The target is an antibiotic biosynthesis monooxygenase from Mycobacterium, possibly a single domain of the protein. The binder is a nanobody, numbered sequentially along its chain rather than by an antibody scheme.

Target sequence: MPVTVILELKLKPESVPAAREVMGRALQVTRAFDGNLRTDVLVDEDDEAHWIIYELWDTVEHDEAYRAFRAGEGKLTELPPLLAAPPVKTRYITSDI

Starting nanobody: QVQLVESGGGLVQAGDSLRLSCAASGLTDSTLALGWFRQAPGREREFVASILLINGSTYGTDSVKGRFAISRDNAKNTMYLQMNSLKPEDTAVYYCAAKRGLLDGWTTYYWGQGTQVTVSS

The site runs from a target helix carrying Gln28, Val29, Arg31 and Ala32, through a loop spanning Phe33 to Asn36, into a strand carrying Leu37 and Arg38. The nanobody's CDR1 and CDR2 meet the helix and loop, its framework lies against the loop, and CDR3 reaches from helix to strand. All structures and changes in binding described here are computed, and none is measured.

## Candidate 1: position 52

Isoleucine in place of Leu52, in CDR2, is predicted to strengthen binding. Leucine rests against the target's Val29 and Ala32; isoleucine keeps both and adds Phe33, while binder Ser57 gains contact with target Phe69. Branching nearer the backbone may fit this hydrophobic patch better. This becomes the working design.

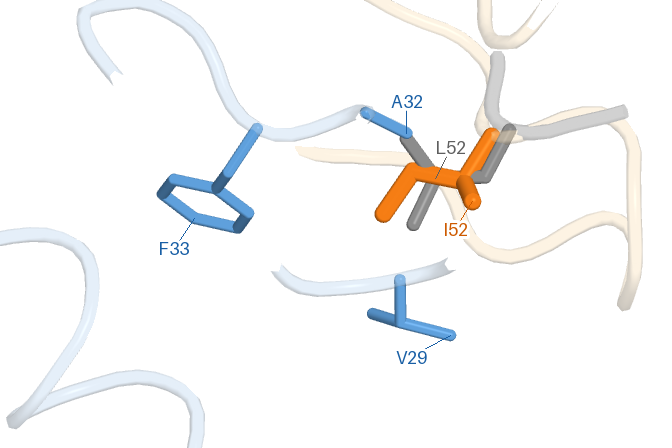
Isoleucine (orange) replaces Leu52 (gray) beside the target's Val29, Ala32 and Phe33 (blue). Only one of the repeated predictions is pictured each time, with dashes for its possible hydrogen bonds; some don't hold up in repeat predictions, and the text doesn't count them.

## Candidate 2: position 33

Glutamate in place of Ala33, in CDR1, is strongly disfavored by the calculation. The alanine sits against target Ala32, whereas the glutamate variant yields no reliable complex. A long, charged side chain probably cannot fit here. Alanine stays.

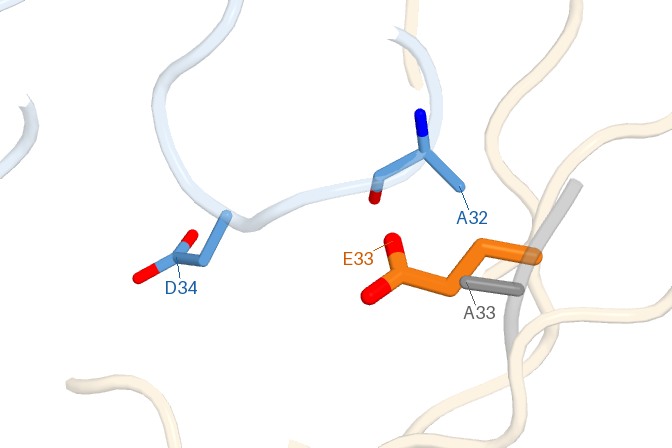
Glutamate replaces Ala33, shown with target Ala32 and Asp34.

## Candidate 3: position 53

Methionine in place of Leu53, in CDR2, leaves predicted binding about the same. Neither side chain makes lasting contact with the target, and losing the contact between binder Ser57 and target Phe69 has no evident cost. The working design keeps leucine.

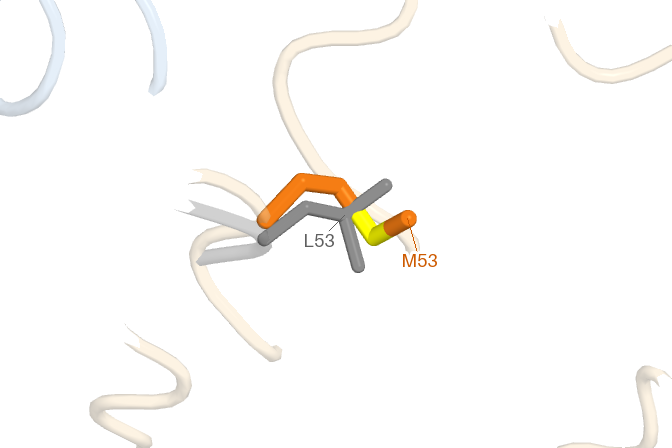
Methionine replaces Leu53, with no target residue close enough to draw.

## Candidate 4: position 99

With valine in place of Lys99, in CDR3, the nanobody is predicted to bind far more weakly. Lysine lies against target Ala32 and hydrogen-bonds to the backbone of Arg31, Phe33 and Asn36. Valine is short and has no side-chain donor, which likely explains why no dependable binding position emerges. Lysine is retained.

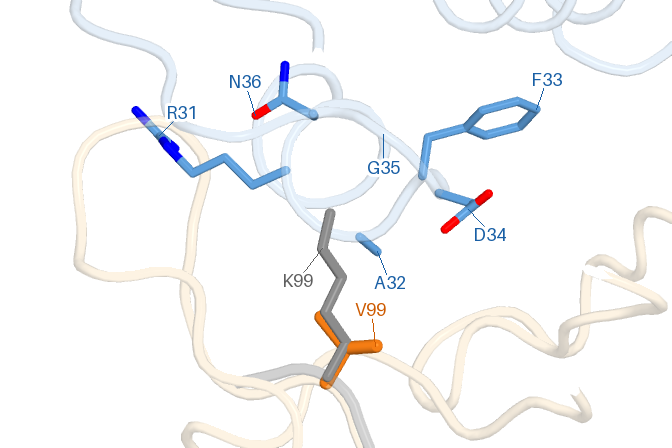
Valine replaces Lys99, overlaid on the earlier pose beside target residues Arg31 through Asn36.

## Candidate 5: position 58

Serine in place of Thr58, in CDR2, performs about equally in silico. Threonine only grazes target Glu73, and serine has no consistent contact, so the missing methyl group appears to contribute little. The replacement is not carried forward.

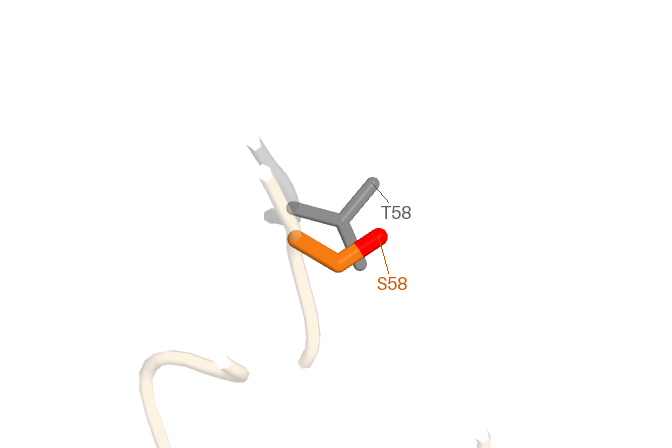
Serine replaces Thr58, with no target residue near enough to show.

## Candidate 6: position 59

Histidine in place of Tyr59, in CDR2, makes little difference to predicted binding. Tyrosine lies against target Phe33 and hydrogen-bonds to the backbone of Asp34. Histidine keeps Phe33 and adds Phe69 but lacks that bond. Binder Ala33, Ile52 and Ser57 also lose contact with target Ala32, Val29 and Phe69, respectively. The new ring contact may offset these losses. Tyrosine stays.

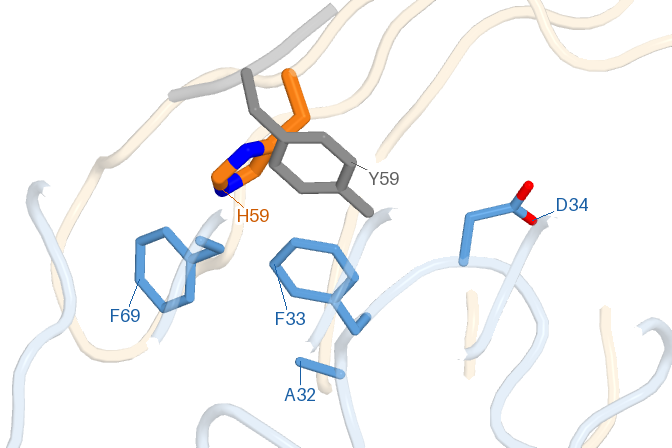
Histidine replaces Tyr59 near target Ala32, Phe33, Asp34 and Phe69.

## Candidate 7: position 107

Aspartate in place of Thr107, in CDR3, underperforms by a wide margin in silico. Threonine rests on target Leu37, hydrogen-bonds to the backbone of Asn36 and Leu37, and pairs its own backbone with that of Leu37. With aspartate the complex cannot be placed confidently, perhaps because a carboxylate cannot donate hydrogen bonds as the hydroxyl does. Threonine remains.

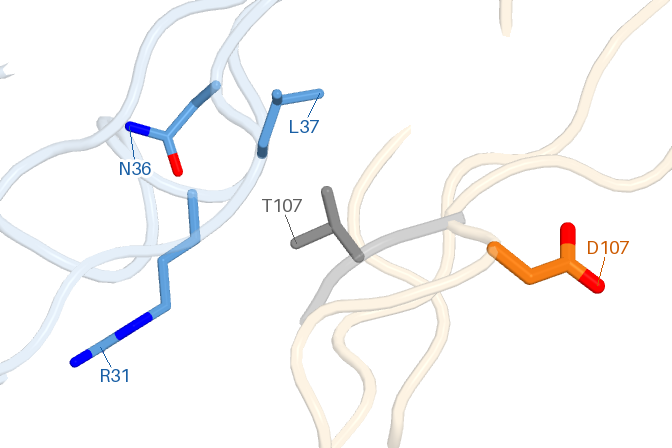
Aspartate replaces Thr107, overlaid on the earlier pose beside target Arg31, Asn36 and Leu37.

## Candidate 8: position 99

Isoleucine in place of Lys99 is predicted to weaken binding greatly. The lysine's hydrogen bonds to the target backbone vanish, and the nanobody settles in a different orientation, with isoleucine against target Pro86. As with valine, a hydrophobic side chain seems unable to substitute for the amino group. Lysine is kept.

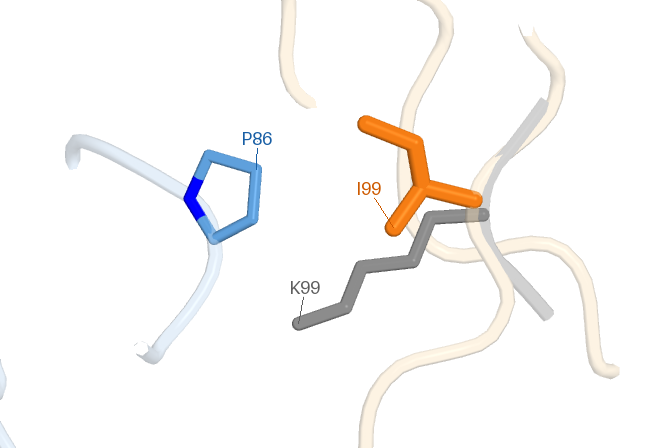
Isoleucine replaces Lys99 near target Pro86, with the earlier binder overlaid on the new pose.

## Candidate 9: position 59

The calculation disfavors phenylalanine in place of Tyr59. The ring still meets target Phe33, but the hydrogen bond to Asp34 goes, as do the target contacts of binder Ala33 and Ser57. Histidine also loses that bond, so the difference may be that phenylalanine is nonpolar and gains no contact in return. The working design is unchanged.

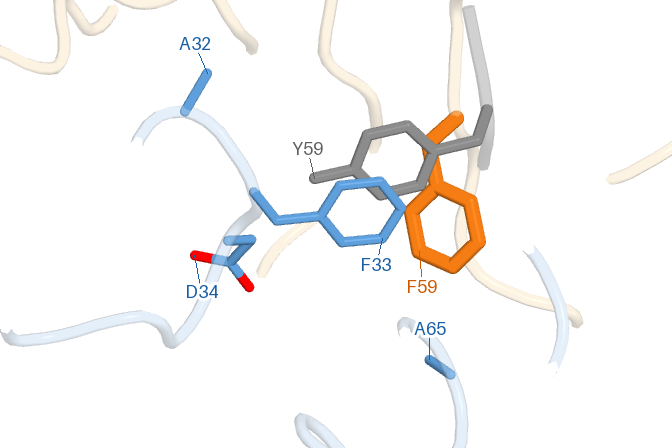
Phenylalanine replaces Tyr59 near target Ala32, Phe33, Asp34 and Ala65.

## Candidate 10: position 52

Methionine in place of Ile52 underperforms in silico. It keeps target Val29 and Ala32 but trades Phe33 for Phe69, and binder Ala33 and Ser57 lose their target contacts. Of the three side chains tried here, only isoleucine reaches Phe33, which may account for its advantage. It stays.

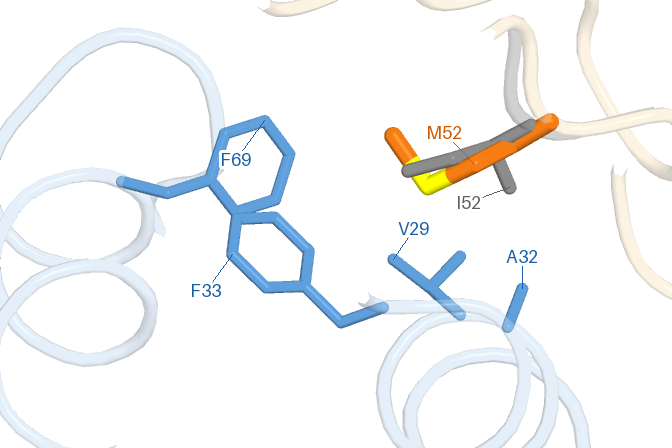
Methionine replaces Ile52 among target Val29, Ala32, Phe33 and Phe69.

## Candidate 11: position 54

Predicted binding holds steady with valine in place of Ile54, in CDR2. Both residues lean on target Gln28, so the extra carbon seems dispensable, and binder Ser57 again leaves target Phe69 without apparent penalty. The working design retains isoleucine.

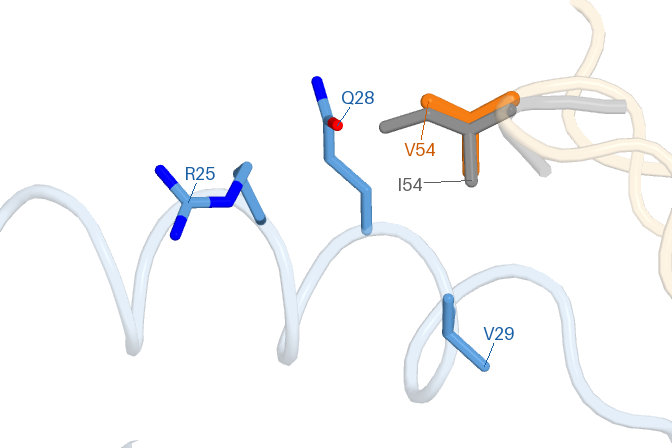
Valine replaces Ile54 beside target Arg25, Gln28 and Val29.

## Candidate 12: position 105

Alanine in place of Gly105, in CDR3, is heavily disfavored by the calculation. Glycine brushes target Leu37, Arg38 and Thr39; alanine brushes only the first two, and binder Ala33 loses target Ala32. These small changes do not explain so large a drop. The loop may need a backbone shape that glycine adopts more easily. Glycine remains.

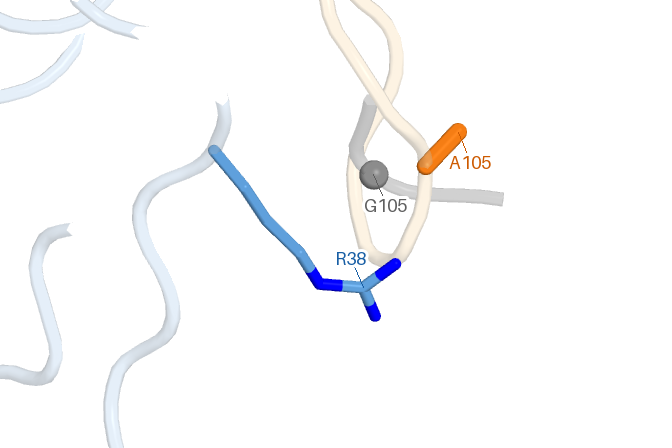
Alanine replaces Gly105 next to target Arg38.

## Candidate 13: position 106

Phenylalanine in place of Trp106, in CDR3, is predicted to bind about as tightly. Tryptophan covers target Leu37, Arg38 and Leu56, while the smaller ring meets only Arg38. An aromatic face against the arginine may be the main contribution. Tryptophan is kept.

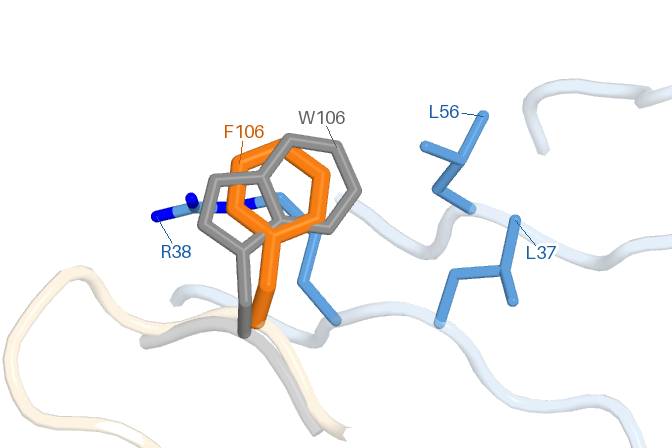
Phenylalanine replaces Trp106 near target Leu37, Arg38 and Leu56.

## Candidate 14: position 33

Threonine in place of Ala33 is predicted to weaken binding sharply. It exchanges alanine's nonpolar contact with target Ala32 for a hydrogen bond to that residue's backbone, and binder Ser57 loses target Phe69. Together with glutamate, this suggests that the position tolerates added bulk or polarity poorly, even when a hydrogen bond forms. Alanine is retained.

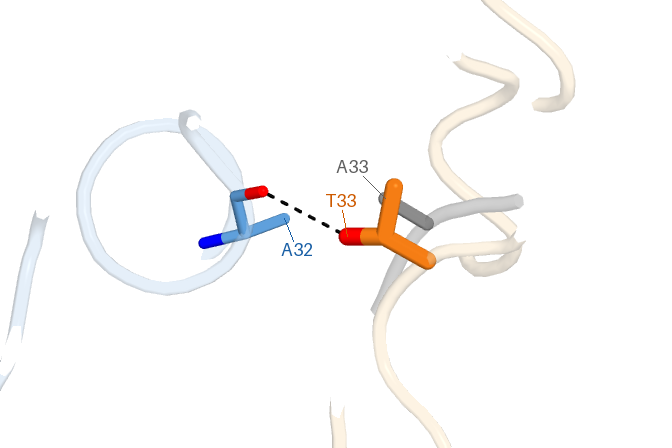
Threonine replaces Ala33 beside target Ala32.

## Candidate 15: position 100

Alanine in place of Arg100, in CDR3, outperforms the working design in silico. Neither residue has a persistent target contact, and binder Ser57 loses target Phe69, so the contacts do not explain the gain. Removing a positive charge may ease the approach to an arginine-rich site. Ala100 joins Ile52 in the working design.

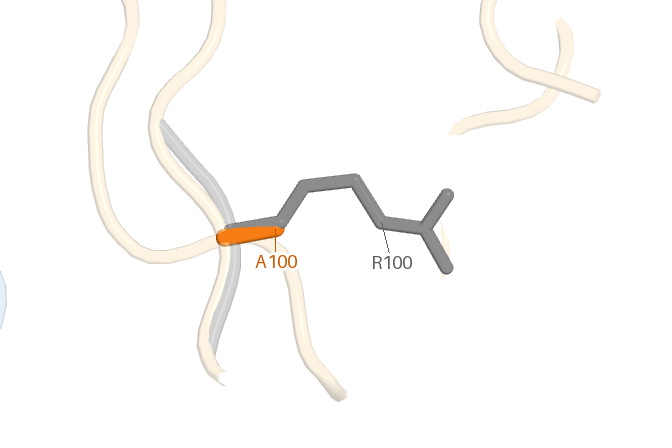
Alanine replaces Arg100, with no target residue within drawing range.

## Candidate 16: position 107

With glutamate in place of Thr107, the nanobody is predicted to bind more weakly. Glutamate preserves the backbone pairing with target Leu37 and lies against Arg31, Asn36 and Leu37, but threonine's other hydrogen bonds disappear. Both acidic replacements thus point to a need for the small hydroxyl-bearing side chain. Threonine stays.

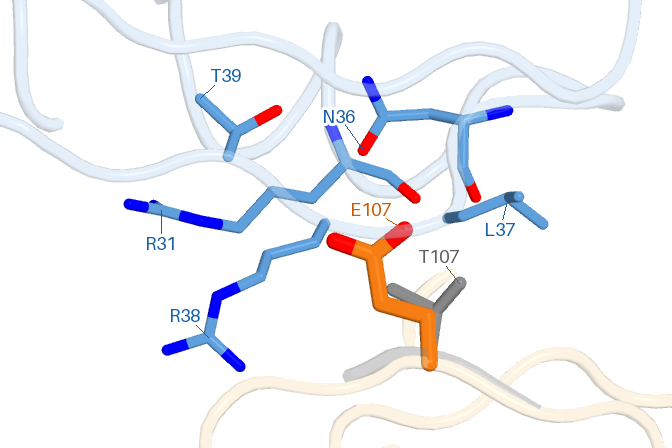
Glutamate replaces Thr107 near target Arg31 and Asn36 through Thr39.

## Candidate 17: position 32

The calculation strongly disfavors aspartate in place of Leu32, in CDR1. Leucine nestles against target Arg31 and Ala32, whereas the aspartate variant finds no trustworthy arrangement. Despite the arginine's positive charge, this spot appears to prefer nonpolar cover. Leucine remains.

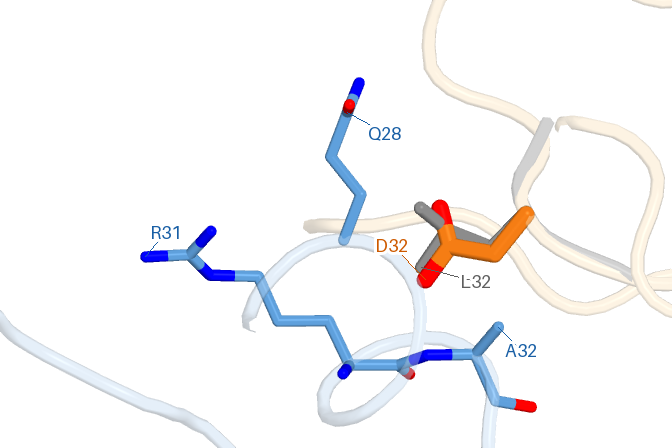
Aspartate replaces Leu32, overlaid on the earlier pose beside target Gln28, Arg31 and Ala32.

## Candidate 18: position 101

Leucine in place of Gly101, in CDR3, is favored by the calculation. Glycine makes no sustained contact, while leucine reaches target Arg31, plausibly along the nonpolar stem of its side chain. That appears to outweigh the lost contact between binder Ala33 and target Ala32. Leu101 enters the working design.

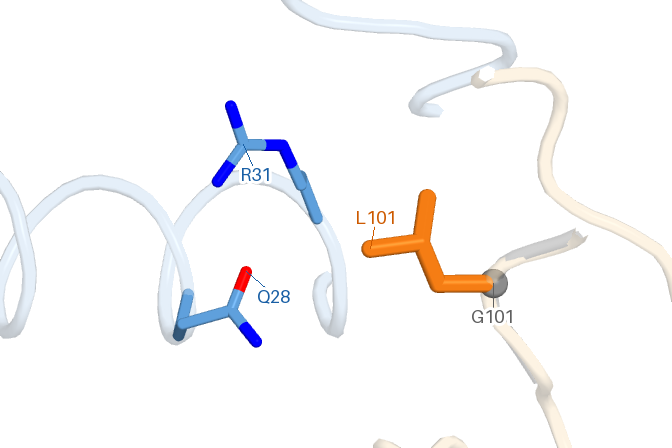
Leucine replaces Gly101 near target Gln28 and Arg31.

## What the predictions favor

The best design carries Ile52, Ala100 and Leu101. It is predicted to bind far more tightly than the starting nanobody, with a confidently modelled interface.

Final nanobody: QVQLVESGGGLVQAGDSLRLSCAASGLTDSTLALGWFRQAPGREREFVASIILINGSTYGTDSVKGRFAISRDNAKNTMYLQMNSLKPEDTAVYYCAAKALLLDGWTTYYWGQGTQVTVSS

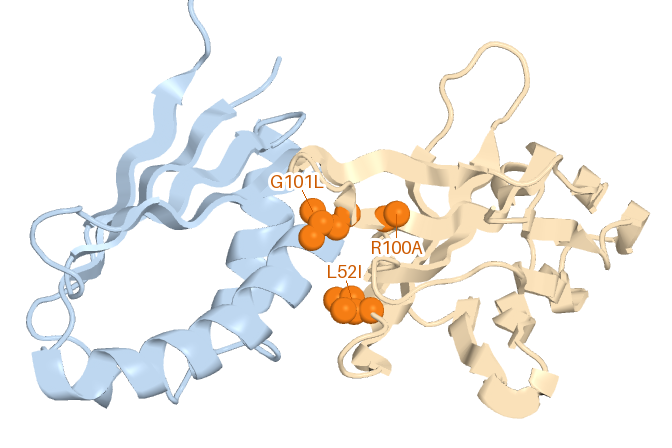
The final complex shows the target in pale blue and the binder in pale orange, with side chains that differ from the start as orange spheres.

The predictions favor hydrogen bonds to the target's exposed backbone, supplied by binder Lys99 to Arg31, Phe33 and Asn36, and by binder Thr107 to Asn36 and Leu37. Around these, they favor nonpolar cover: binder Leu32 and Leu101 over target Arg31, and binder Ile52 on the patch formed by target Val29, Ala32 and Phe33.

On the binder, position 59 suits a polar aromatic ring, position 106 accepts tryptophan or phenylalanine, and position 54 accepts isoleucine or valine. Position 100 does better with alanine than arginine. Binder Phe37, Phe47 and Tyr109 meet target Asp34, and binder Asp104 bonds to target Arg38, but their importance is untested.

The calculations argue against enlarging binder Ala33 or Gly105, making position 99 hydrophobic, or placing acidic side chains at binder positions 32, 33 or 107, despite the target's nearby arginines.